The starting design is a 63-residue minibinder, two helices joined by a short loop, set against the bacterial protein CheD, a probable chemoreceptor glutamine deamidase. Nothing here has been tested in an assay: the structures and all effects on binding are computed.

Target sequence: MTQRERVSISEFRLATAPVVLVSYGLGSCLAIALWDGQRQQGGLAHTLLPTLRAVPGERQTKYVDAAIRLMFAALLEKGSDTANLCAKLAGGANMFALSQNGHGGIGARNIAAARVALADIGIDVAAEDVGGDFGRTVEFDLASGALTVRAARGREDRVL

Starting binder: SREEIEEIAEELYELGESELSVHEELANGGGMSEEEFEEEMNELNYEFDKAIDRLVKALEAAQ

This is the structural model for those sequences.
């Protein structure tokens, strides 16, 4: 039997098969999944802003770059090797169309920050469903490594 | 500082888009229970309240 665990805004959670991690409410927020297929373990982060700022008392995991580093370090502590890790990304939309620079916005900045941070630690992005102007929900299956993305009713689920 | 205020504004924007996304998920019948919906809304409201408190403090400090 699969076990479903929620990952709330501004946090990440680690899990092992047969857990399925679920995160709701992705707009311009970016969901970042790291998966170790050899150990069937990984993590899912729900991030809001691209780059860590030093704000007293605030969760560092709100930030894309910090969440990636913290999640990566936690997986290494649990025995993962970098060579066995891959990443999958979902989210980074612009739903309110309030970008002052055309297609740029917080969603795009979150995506760019994730690419930089993952490259810095040597993790490839294996799949992604990013951008657009619609909300997403994700389910990350630690047994298979599948990241299922659900969007508006008229859109089919995408499995990354 | 101005940078802090801009960051808080960006966070409020993100939280608004997240709220819309949660409502869309419920409307789409995607498997989120009413209990999960209430929990997601409570978490968003908490983050809104914290961000507003930070905004007020940042504006007061700028005087």

The binder's first helix runs from target R53 and K62, past L48 and I106, along the loop holding S28, to the strand holding Y24. Its second helix lies against target R6 and Y24. Each mutant is made from the best design so far, called the reference, and is compared with it.

We begin with S21L, E25L, L44I and E47Q. Binder S21 rests on target G25 and M95 and hydrogen-bonds to the backbone of L26. Binder E25 lies on target Y24, hydrogen-bonds to T137 and pairs with R150, while binder L44 and E47 only graze the target near I9. After these mutations, the binder is predicted to bind tighter, and this mutant becomes the reference. L21 nestles against target G25, L26 and G135, L25 keeps only the Y24 contact, and I44 remains peripheral. Q47 hydrogen-bonds to target S10 and the backbone of I9. Better packing at 21 and the bonds at 47 could both help, but their shares cannot be separated.

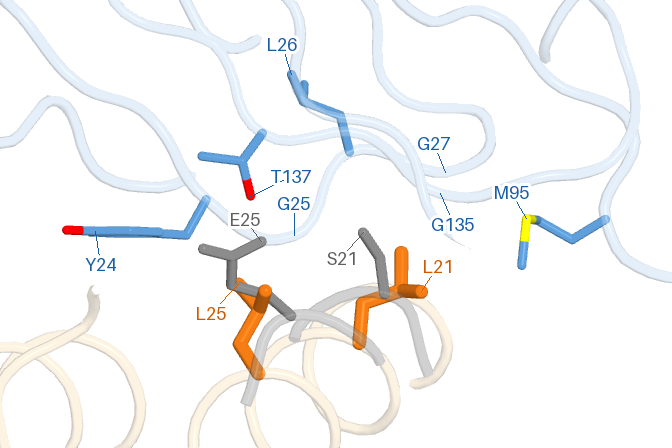
S21L and E25L near target Y24, G25, L26 and G135, with old side chains gray, new ones orange and target residues blue. Each close-up shows one of several predicted models, with close polar atoms joined by dashes; a bond that most other predictions lack is treated as absent in the text.

Next comes E39L, which replaces a second-helix glutamate that forms a salt bridge with target R6. Should the binder carry E39L, its predicted affinity will fall steeply, so the reference stands. The mutant cannot be placed reliably on the target. The lost charge pair is an obvious suspect, but without a trustworthy structure the cause stays open.

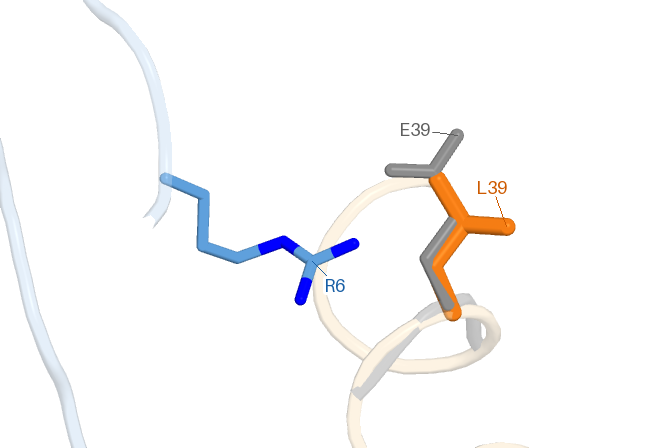
E39L beside target R6, laid onto the earlier design's pose.

The neighboring binder residue, E40, also pairs with target R6, and E40S shortens it to serine. If the binder undergoes E40S, its complex is expected to form far less readily, and the mutation is dropped. Again no dependable binding position emerges. Serine has neither the charge nor the reach of glutamate, and this site probably needs one or both.

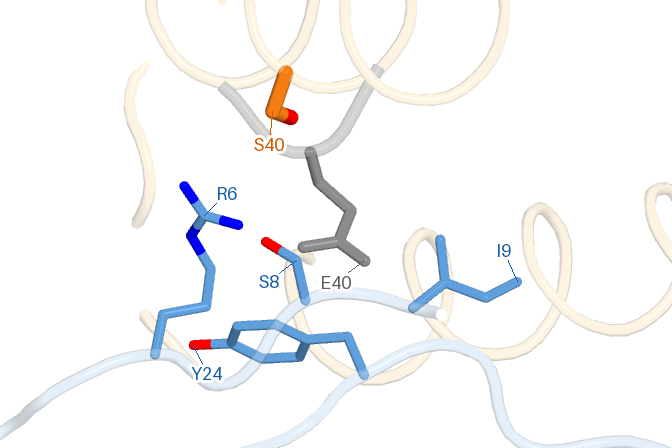
E40S near target R6, S8 and I9, laid onto the earlier design's pose.

E14V takes us to the middle of the first helix. Binder E14 presses against target S28, C29, L48 and I106 and hydrogen-bonds to the backbone of C29. After E14V, the binder is predicted to bind much tighter, making this the new reference. Valine touches just target L48 and I106, and farther off, binder E40 gains hydrogen bonds to target S8 and the backbone of I9. A carboxylate pays heavily to shed its water beside greasy side chains, and the bond to C29 probably did not repay that cost.

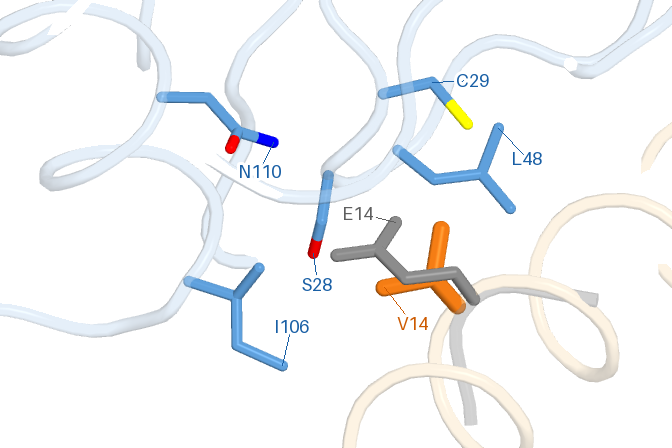
E14V among target S28, C29, L48 and I106.

L21M exchanges a branched side chain for a longer, more flexible one. In the reference, binder L21 sits against target G25, L26, M95 and G135. Should the binder carry L21M, its computed affinity will fall, so leucine stays. Methionine keeps those partners and adds target G27, but binder E17 loses its packing against target G27 and S28, and binder E40 its bond to the I9 backbone. The extra reach may disturb how the neighbors sit.

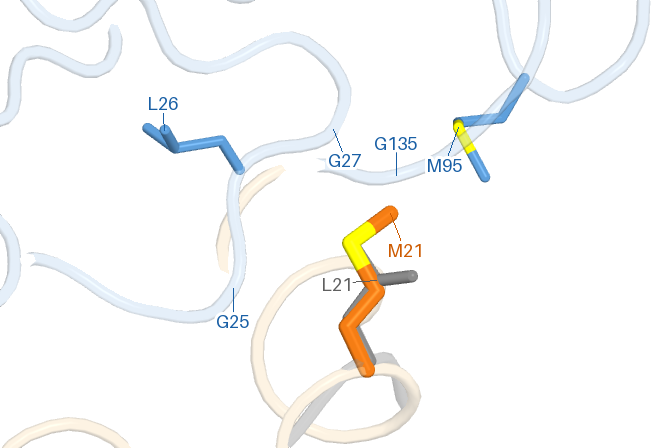
L21M against target G25, L26, G27, M95 and G135.

Now consider E7L, L21F, M32Y and Q47M together. Binder E7 lies on target L49 and R53 and hydrogen-bonds to Y63. Binder L21 occupies the site by target G25, M32 touches target Y24, and Q47 bonds to target I9 and S10. If the binder undergoes these mutations, its complex is predicted to form far less readily, and none is kept. L7 and M47 still touch the target but make no hydrogen bonds, and Y32 stays on target Y24. F21 leaves target L26 and extends to R136 and A152. Either the lost bonds or an oversized ring could be responsible.

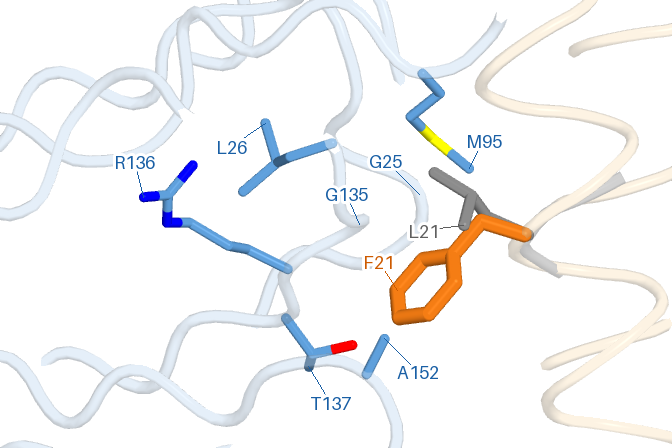
L21F near target G25, L26, M95, R136 and A152.

E36D trims a carbon from a binder glutamate that lies against target R6 and Y24 and hydrogen-bonds to the tyrosine. After E36D, the binder is expected to bind about as before, and the reference is unchanged. Aspartate preserves those contacts and adds a salt bridge to target R6. Either acid seems to serve, and an added salt bridge need not bring a net gain.

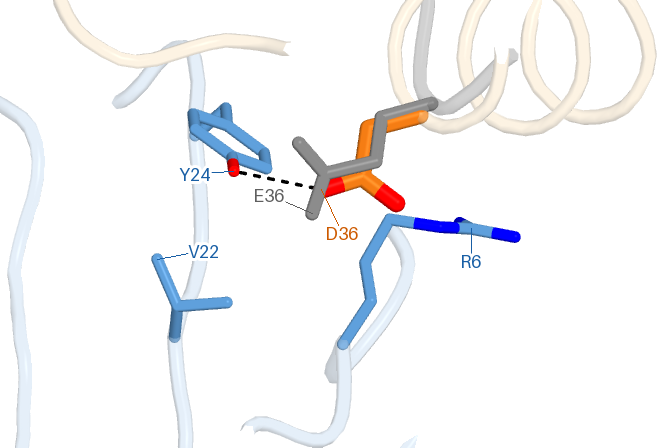
E36D beside target R6 and Y24.

The next mutant combines A9L, M32I, E36D and E39L. Binder A9 has no regular target partner, M32 touches target Y24, E36 meets both R6 and Y24, and E39 pairs with R6. Should the binder carry this set, its predicted affinity will rise, and all four mutations enter the reference. L9 makes no lasting target contact, I32 and D36 keep their predecessors' partners, and L39 now lies against target R6. The contacts do not explain the gain. Notice that E39L, so costly alone on an earlier reference, is accommodated here: its effect appears to depend on the surrounding sequence.

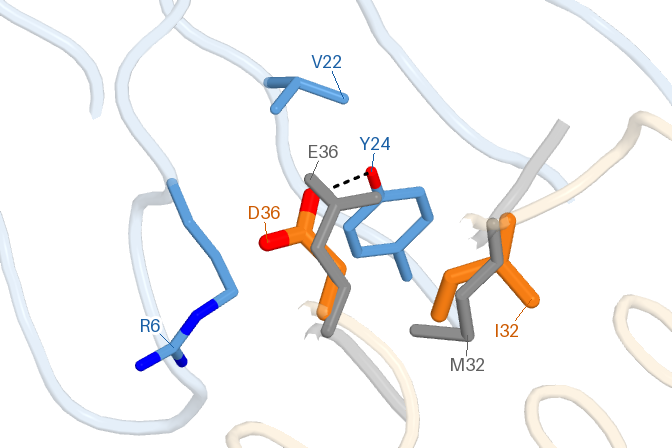
E36D and M32I near target R6, V22 and Y24.

We turn to E3Q, E10Y, L21T and L39E. Binder E3 only brushes target R53, while E10 touches target I106 and forms a salt bridge with R109. Binder L21 sits by target G25, and L39 on target R6. If the binder undergoes these mutations, its complex is expected to form less readily, so the reference holds. Q3 stays marginal and E39 pairs with target R6 again. Y10 touches target H103 and I106 but loses the salt bridge, and T21 no longer reaches target L26 or M95. The changes at 10 and 21 are the likelier causes.

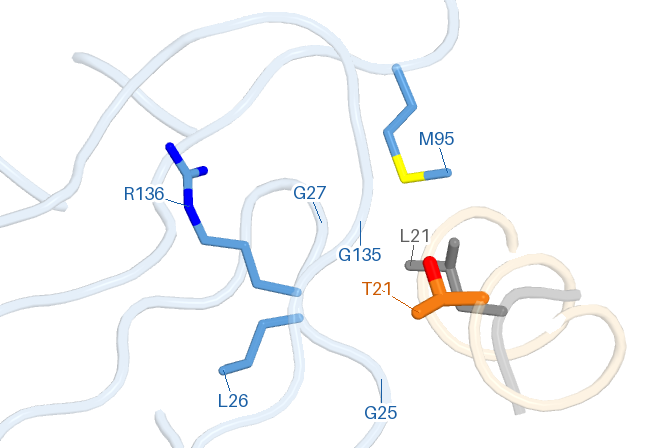
L21T near target G25, L26, M95 and G135.

L25A cuts back a binder leucine that rests on target Y24. After L25A, the binder is predicted to bind much as before, and the reference keeps L25. Alanine makes no lasting target contact, although small contacts appear elsewhere, such as binder E17 with target M95. The leucine's packing therefore seems dispensable.

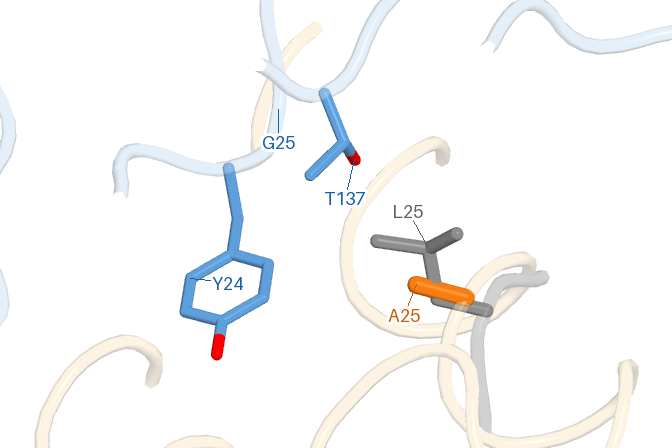
L25A near target Y24, G25 and T137.

E7H, E19K, L26F and L39E come next. Binder E7 touches target L49, R53 and Y63 and hydrogen-bonds to the last. Binder E19 and L26 have no regular target partners, and L39 lies on target R6. Should the binder carry these mutations, its modelled affinity will hold steady, and they are not adopted. H7 loses target L49 but keeps the bond to Y63, K19 and F26 stay off the interface, and E39 restores its salt bridge. Unless opposing effects cancel, position 7 accepts another hydrogen-bonding residue, and position 39 now takes leucine or glutamate.

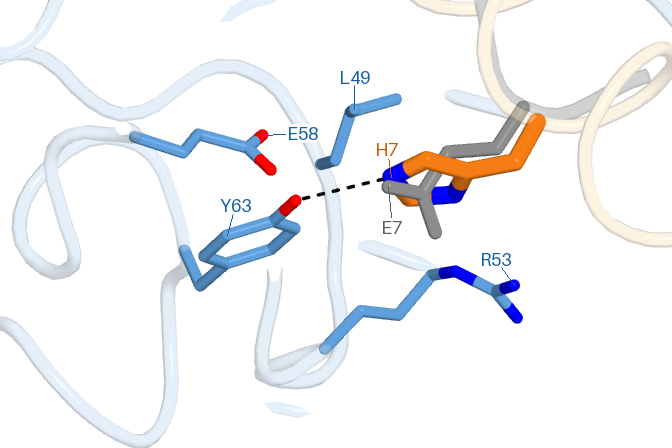
E7H among target L49, R53, E58 and Y63.

Another mutant carries E10Q, L21W, D36M and E40R. Binder E10 pairs with target R109, L21 sits by target G25, and D36 bonds to target Y24. Binder E40 pairs with target R6 and bonds to S8 and the I9 backbone. If the binder undergoes these mutations, its complex is predicted to form far less readily, and they are discarded. Q10 loses its salt bridge and M36 its hydrogen bond. W21 leaves target L26 for R136, A151 and A152, and R40 turns to target Y24. Placing a positive charge near target R6 is probably harmful, though any of the four may contribute.

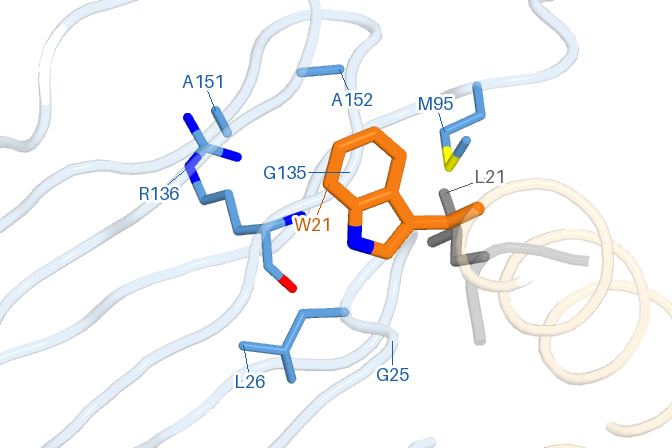
L21W near target G25, M95, R136, A151 and A152.

Take E17S, S18K, D36I and L39Y. Binder E17 touches target G27 and hydrogen-bonds to both the side chain and backbone of S28, while binder S18 bonds to the backbone of target G25. Binder D36 meets target R6 and Y24, and L39 meets R6. After these mutations, the binder is expected to bind far more loosely, so the reference remains. No reliable complex is obtained. Plausibly, serine at 17 falls short of the target loop and lysine at 18 crowds it, but neither is tested alone.

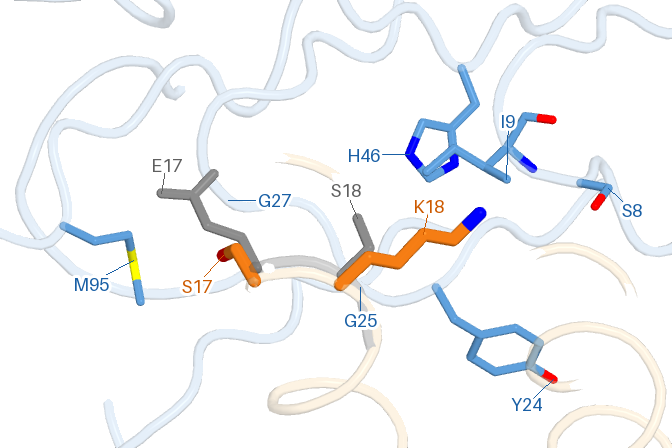
E17S and S18K near target G25, G27, H46 and M95, laid onto the earlier design's pose.

E11L, E17R, D36G and R54N each replace a charged residue. Binder E11 touches target L49 and pairs with K62, E17 bonds to target S28, and D36 to target Y24. Binder R54 pairs with target E58, close to the like charge of K62. Should the binder carry this set, its predicted affinity will fall sharply, and the set is left behind. L11 merely touches target K62, R17 leaves S28 for F96, and G36 loses contact. N54 keeps a hydrogen bond to target E58. The combined loss of polar anchors likely explains the drop.

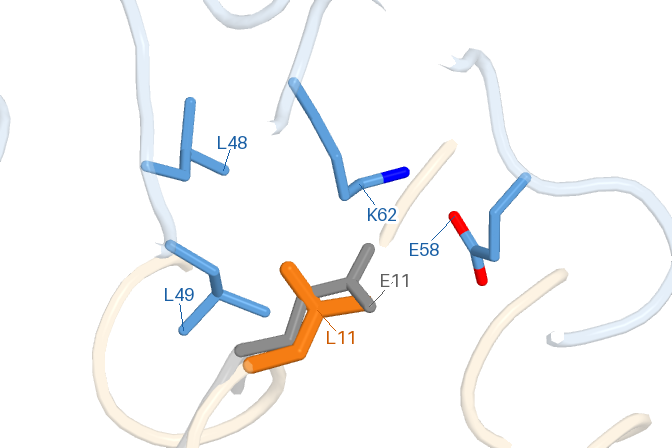
E11L among target L48, L49, E58 and K62.

In the mutant with L15Y, L25M, E40R and E43Y, both helices change. Binder L15 lies on target I9 and L48, and L25 on target Y24. Binder E40 and E43 pair with target R6 and R59, respectively. If the binder undergoes these mutations, its complex is computed to form far less readily, and the reference is retained. Y15 and M25 keep the same partners. R40 again turns to target Y24, and Y43 trades its salt bridge for contacts with target I9 and S10. Removing acids that face arginines is the likely cost, consistent with E40S.

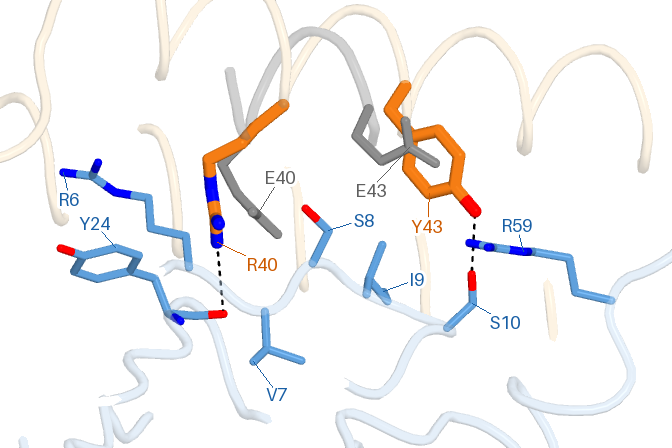
E40R and E43Y near target R6, I9, S10, Y24 and R59.

Now take E4D, E17H, D36Y and L39Q. Binder E4 grazes target R53, E17 bonds to target S28, D36 meets target R6 and Y24, and L39 rests on R6. After these mutations, the binder is predicted to bind much more loosely, and none is carried forward. D4 gains a salt bridge with target R53, and Q39 a hydrogen bond to R6. Y36 bonds to the target R4 backbone instead of Y24, and H17 leaves target S28 for M95 and F96. The new bonds apparently cannot replace those lost at 17 and 36.

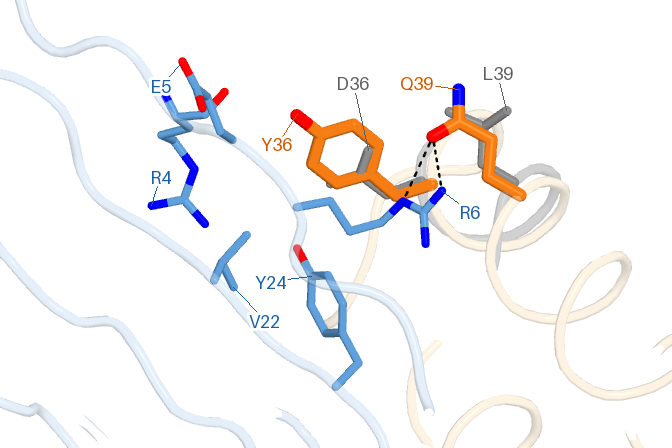
D36Y and L39Q near target R4, R6 and Y24.

The best design overall carries A9L, E14V, S21L, E25L, M32I, E36D, E39L, L44I and E47Q. It is predicted to bind far more tightly than the start, with a confidently modelled interface.

Final binder: SREEIEEILEELYVLGESELLVHELLANGGGISEEDFELEMNEINYQFDKAIDRLVKALEAAQ

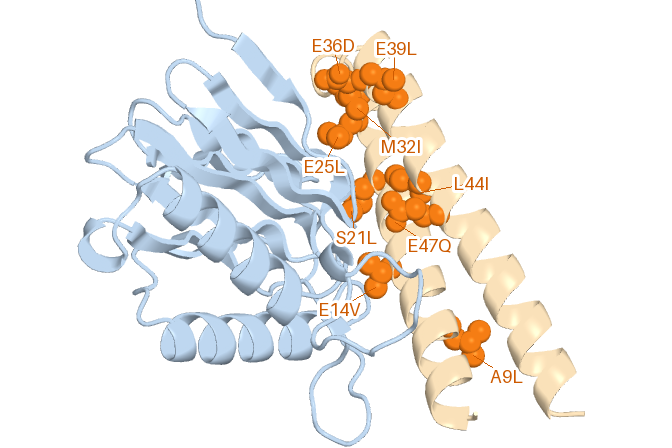
The final complex, with the target pale blue, the binder pale orange and side chains that differ from the start as orange spheres.

For this target, the predictions favor a compact hydrophobic center on the binder's first helix. Position 14 prefers valine to glutamate against target L48 and I106, the clearest gain from a single mutation. Position 21 suits leucine against target G25, L26, M95 and G135. Methionine does worse there, as do the combinations containing threonine or an aromatic ring.

Around that center, the predictions favor polar anchors. Glutamate at 40, facing target R6, has the most direct support. Mutants with several changes also argue for glutamate at 17 by target S28 and either acid at 36 by target Y24. They more tentatively support S18 and Q47 as hydrogen-bonding partners, and binder E10, E11 and E43 opposite target R109, K62 and R59. Position 25 is forgiving, while position 39 depends on context. The things to avoid are a buried acid at 14, extra bulk at 21, a short or positive side chain at 40, and trading established polar bonds for mere contact.